# Reshaping a minibinder against a (2Fe-2S) ferredoxin domain

An exposed β-strand poses a double chemical problem: its backbone needs hydrogen-bond partners, while the mix of greasy and polar side chains around it needs a surface of matching shape. Such a site lies on our target, a (2Fe-2S) ferredoxin domain-containing protein from Bacteroidota.

Target sequence: MSKTIHFPLQVIYGCSGSKCQKRGGKEIRKIMREELKMAGLKDQVEIVKTECTDRCKHGPIFCLQPQNIWLHDMSESQILQVFREKVLGK

Starting minibinder, 94 residues: MSLREKLMKLFEEAFDEAEENDLSPIEMLRRFVEKNRNLLIKARISERAKGKGQRIGMMIFKDGDEVFQAHVFLNPDEDEDDEENLHVFIFQIQ

The binder's fourth strand pairs with the backbone of target S2, T4 and H6. Its first helix covers target I5 and F7, and its third and fourth strands reach target V11, Y13 and V48.

Every structure here is predicted, and every binding outcome is computed from those structures rather than measured. Each step mutates the incumbent, the best design so far.

## Step 1: P76→Q

Replacing this third-strand proline with glutamine is predicted to diminish binding. P76 only grazes target V48 and K49, whereas Q76 hydrogen-bonds to the K49 backbone. Elsewhere, binder H71 loses target Q65 and binder F89 loses target V11, which may outweigh the new bond. The starting design remains the incumbent.

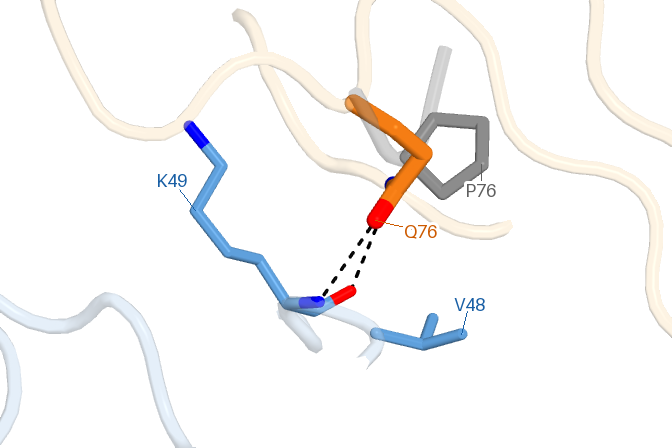
P76→Q beside target V48 and K49, with the old side chain gray, the new one orange and target residues blue. Only one of the repeated predictions is pictured each time, with dashes for its possible hydrogen bonds; the discussion ignores those that don't recur across predictions.

## Step 2: F91→H

With histidine at this fourth-strand position, the design is far less likely to bind, by the model. F91 rests against target V11, Q65 and P66, but the mutant cannot be placed reliably. Histidine's smaller, more polar ring probably suits the valine and proline surfaces poorly. F91 stays.

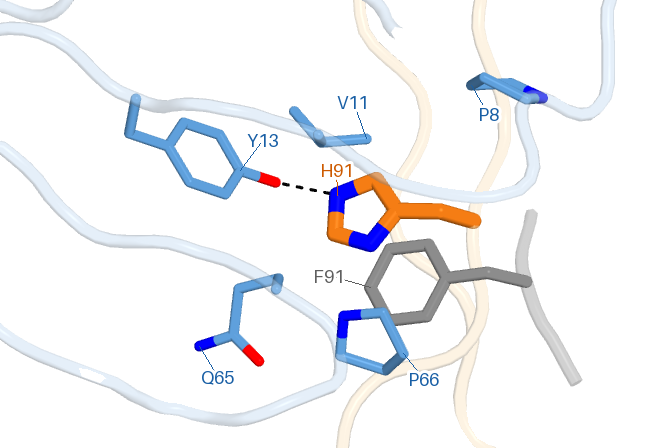
F91→H with target P8, V11, Y13, Q65 and P66.

## Step 3: M8→A/I90→R

Together, these mutations are predicted to diminish binding sharply. Binder M8, in the first helix, and I90, in the fourth strand, both contact target I5 and F7. The mutant yields no trustworthy complex. Alanine removes nonpolar surface and arginine brings charge to a greasy patch, so either could be responsible. Neither is kept.

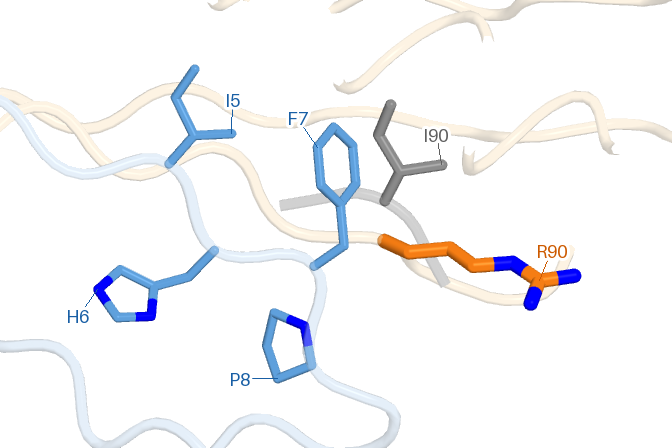
I90→R with target I5, H6, F7 and P8.

## Step 4: R4→N

The model rates the design less likely to bind with asparagine at this first-helix position. Both side chains touch target F7, though arginine's long chain may cover the ring better. Binder V88 gains target I5 while binder H71 loses target Q65, so the contacts offer no clear explanation. R4 is retained.

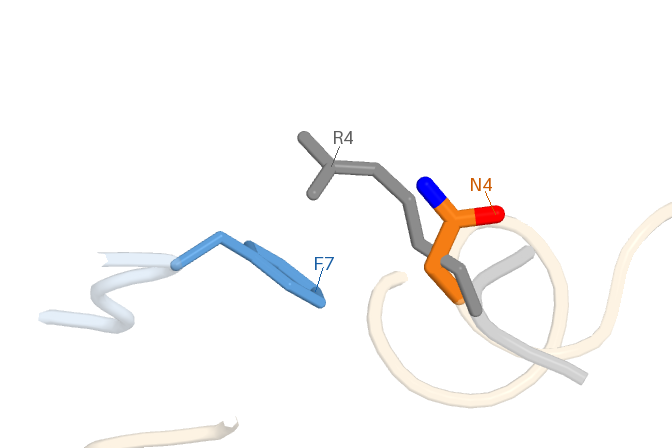
R4→N next to target F7.

## Step 5: G53→K/D79→L

This pair is predicted to diminish binding. Binder G53, in the second strand, makes a backbone hydrogen bond with target E51, and the binder's loop residue D79 brushes target K49. Neither replacement holds a lasting contact, and binder F73 loses target T50. Glycine may permit a backbone shape that lysine resists, but the mutations are not tested separately. Both are dropped.

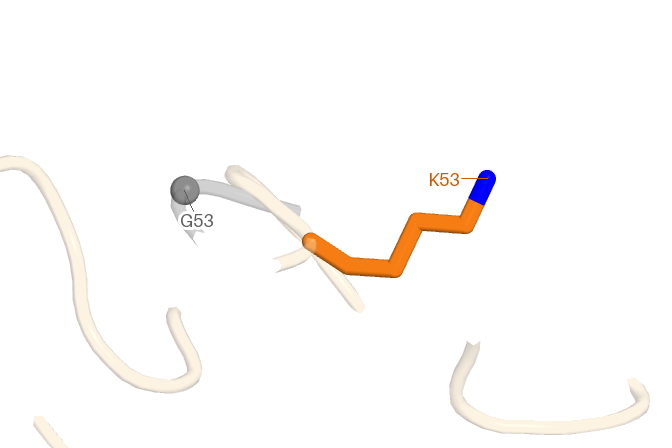
G53→K, with the old binder laid onto the new pose and no target residue near enough to draw.

## Step 6: E12→K

Reversing this first-helix charge leaves predicted binding about the same. E12 skims target I5, and in a shifted pose K12 skims target F7. Binder F11 moves from I5 to F7, while binder F15 and P76 gain target T4 and E46. In exchange, binder R4 and H71 give up their packing against target F7 and Y13. The changes seem to cancel, and the incumbent stands.

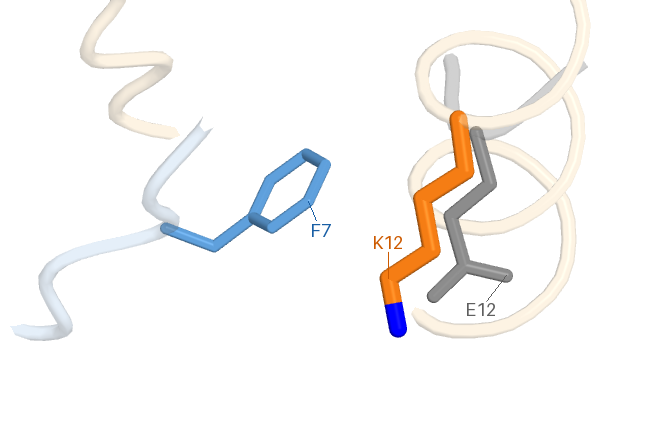
E12→K near target F7, with the old binder laid onto the new pose.

## Step 7: F91→Y

Adding a hydroxyl to this ring makes the design less likely to bind, by the model. Y91 still meets target V11, Q65 and P66, but binder H71 loses Q65. The hydroxyl may crowd the site or be costly to strip of water. Phenylalanine remains.

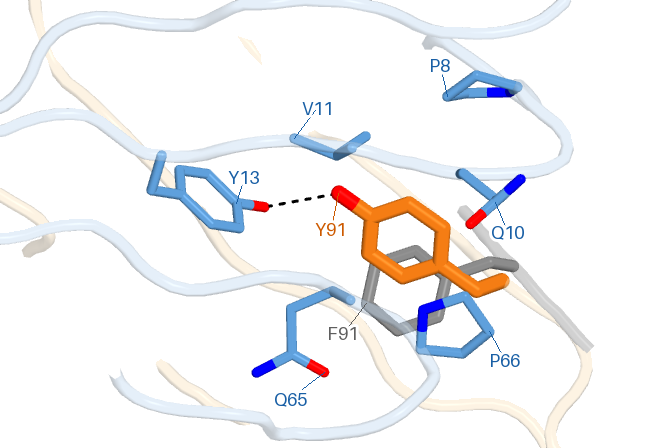
F91→Y among target P8, Q10, V11, Y13, Q65 and P66.

## Step 8: F11→I/F91→N

Exchanging both phenylalanines is predicted to diminish binding greatly. In the incumbent, F11 reaches from the first helix to target I5, and F91 covers target V11, Q65 and P66. No dependable pose emerges for the mutant. A polar residue at 91 is a plausible cause, given step 2, but I11 may contribute. The pair is discarded.

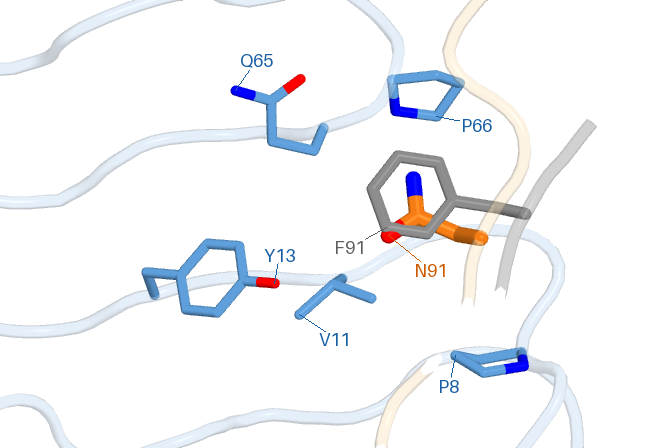
F91→N with target P8, V11, Y13, Q65 and P66.

## Step 9: F73→N

By the model, asparagine at this third-strand position leaves the design less likely to bind. F73 spans target Y13, V48 and T50, whereas N73 hardly reaches V48. The fourth strand gains contacts with target M1, I5 and P8, but binder H87 loses target H6, hydrogen bond included, and binder H71 loses target Q65. Nonpolar contact with Y13 may be what is missed. The incumbent is unchanged.

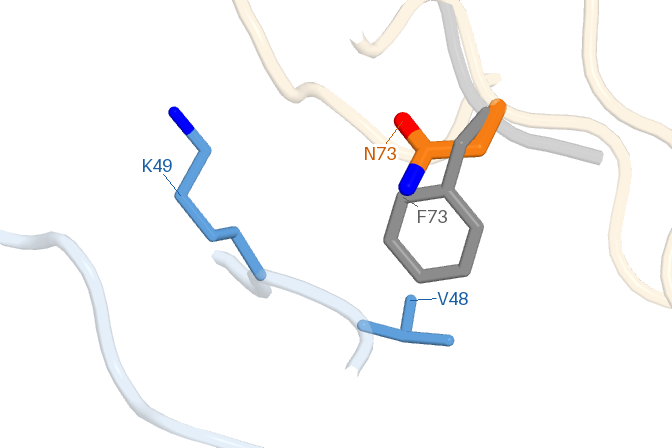
F73→N near target V48 and K49, with the old binder laid onto the new pose.

## Step 10: I90→Y

Tyrosine here is predicted to diminish binding severely. I90 fits against target I5 and F7 while its backbone hydrogen-bonds to target H6. The mutant's placement is uncertain. Perhaps the long ring cannot fit without disturbing the strand pairing. I90 stays.

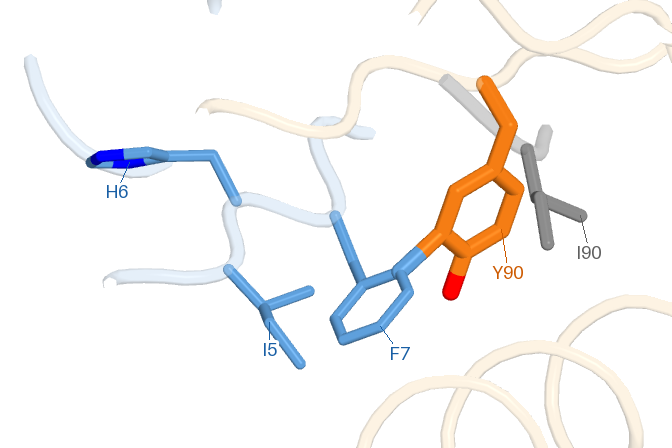
I90→Y beside target I5, H6 and F7.

## Step 11: R4→W

With tryptophan at position 4, the design is less likely to bind, by the model. R4 lies against target F7, and although an indole could in principle stack there, no reliable complex is predicted. Alongside step 4, this suggests that a long, flexible side chain suits the spot. Arginine is kept.

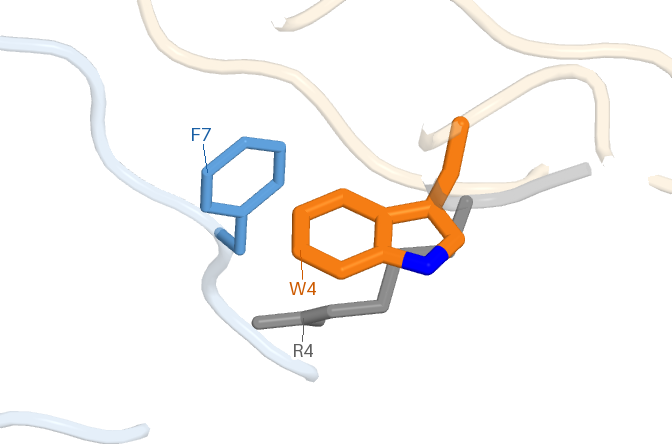
R4→W next to target F7.

## Step 12: N75→L

Leucine at this third-strand position is predicted to boost binding greatly. N75 has no consistent target partner, whereas L75 settles against target V48, probably shielding nonpolar surface from water. Binder M28 also gains target K3, and binder N85 forms hydrogen bonds with target S2. Binder E84 loses its backbone bond to S2, and binder E78 its contact with target K49. This design becomes the incumbent.

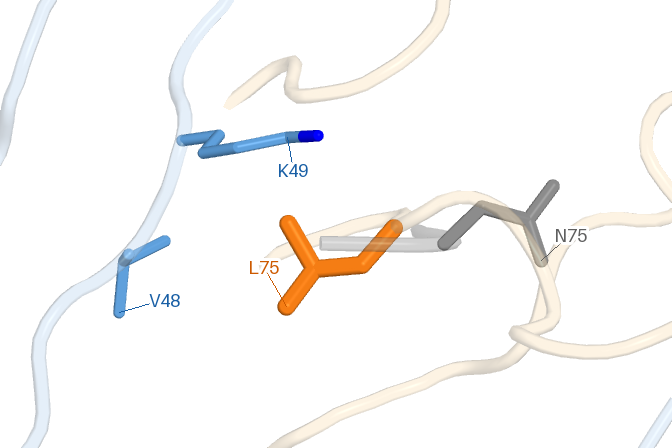
N75→L beside target V48 and K49.

## Step 13: M8→E/F91→Y

This double mutant is far less likely to bind than the new incumbent, by the model. E8 keeps methionine's contact with target F7, and Y91 keeps target V11, Q65 and P66. However, binder M28, Q54 and F89 lose target K3, E51 and V11, respectively. Tyrosine alone was unfavorable in step 7, and a carboxylate against F7 may add to the cost. Neither is carried forward.

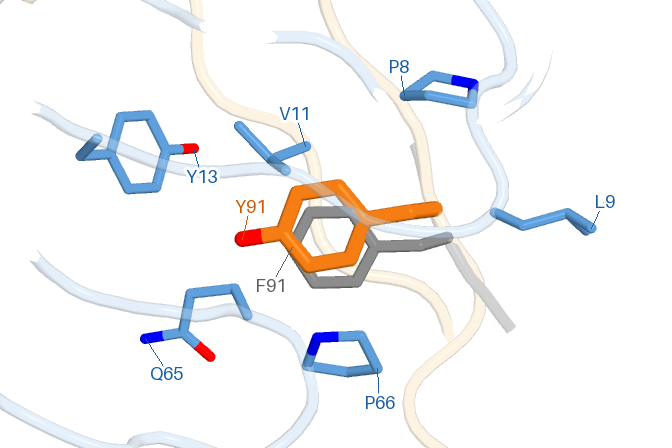
F91→Y among target P8, L9, V11, Y13, Q65 and P66.

## Step 14: F73→L/L86→M

These two mutations are predicted to boost binding. L73 keeps target Y13 but releases V48 and T50. In the fourth strand, M86 preserves leucine's backbone bonds to target S2 and T4 and its contact with K3. Binder F91 gains target P8 and Q10, while binder M28 loses K3.

Unlike asparagine in step 9, leucine keeps position 73 nonpolar, and with L75 covering target V48, a ring may be unnecessary. Credit belongs to the pair, which joins L75 in the incumbent.

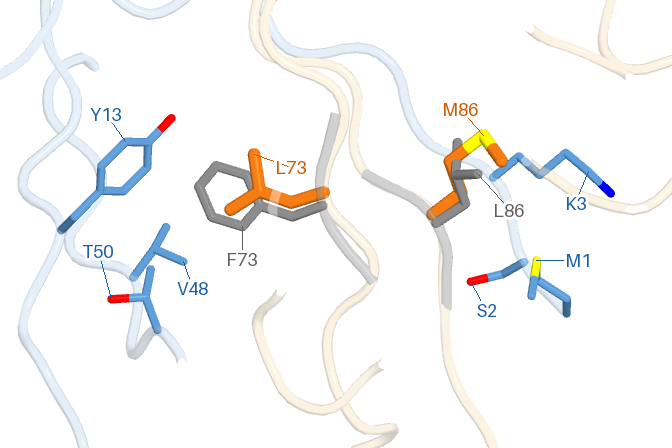
F73→L/L86→M with target M1, S2, K3, Y13, V48 and T50.

## Step 15: E12→L

The model finds the design less likely to bind with leucine at position 12. Where E12 only skims target I5, L12 presses against target F7, and the pose shifts. Binder F11 trades target I5 for F7, binder F15 trades target K3 for T4, and binder R4 loses F7, although L73 gains target V48. The added grease may draw the helix out of a better position. E12 stays.

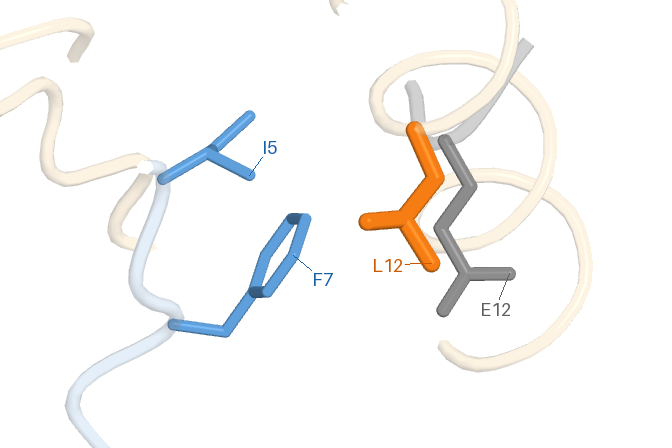
E12→L near target I5 and F7, with the old binder laid onto the new pose.

## Step 16: H71→D/M86→L

Predicted binding is essentially unchanged by this pair. In the third strand, D71 keeps histidine's hydrogen bond and contact with target Y13 but not its contact with Q65. L86 has the same partners as M86, and binder F91 loses target P8 and Q10. Both positions appear tolerant, though opposing effects could be cancelling. The incumbent holds.

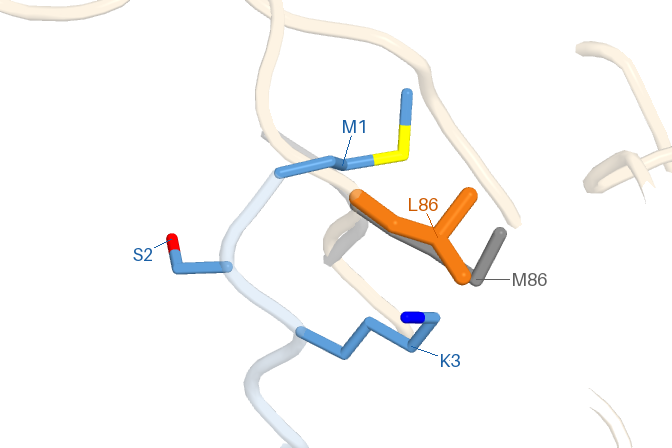
M86→L beside target M1, S2 and K3.

## The final design: F73→L/N75→L/L86→M

The best design comes from step 14. By the model, it is far more likely to bind than the start, and its interface is predicted with confidence.

Final sequence: MSLREKLMKLFEEAFDEAEENDLSPIEMLRRFVEKNRNLLIKARISERAKGKGQRIGMMIFKDGDEVFQAHVLLLPDEDEDDEENMHVFIFQIQ

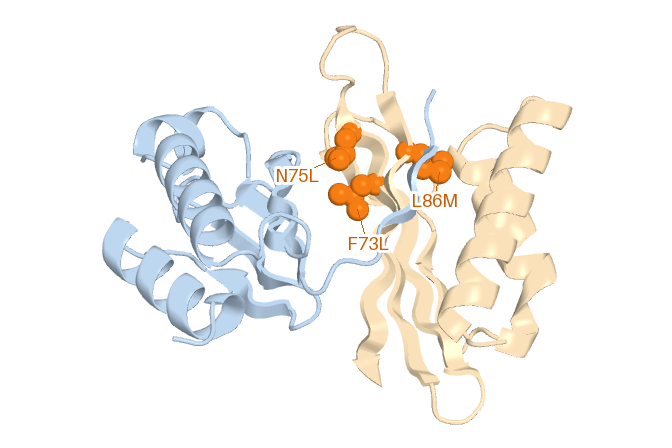
The whole final complex, with the target pale blue, the binder pale orange and the side chains of F73→L/N75→L/L86→M as orange spheres.

## What this target wants from a binder

The predictions favor a strand that pairs with target S2, T4 and H6 through the backbone of binder positions 86, 88 and 90, with nonpolar side chains around it. Target I5 and F7 are served by binder I90, M8, F11 and F15, together with the long chain of R4. Binder F89 and F91 cover target V11 and its surroundings, and phenylalanine is preferred at 91 over both histidine and tyrosine.

On the third strand, the clearest predicted gain is leucine at 75, against target V48. Position 73 appears to need a nonpolar side chain that reaches target Y13, while both residues seen at 71 hydrogen-bond to that tyrosine. Position 86 accepts leucine or methionine.

The predictions disfavor polar groups in the greasy patches, tyrosine at 90, and asparagine or tryptophan at 4. They also caution against gaining one contact at the expense of established ones, as happens with glutamine at 76 and leucine at 12.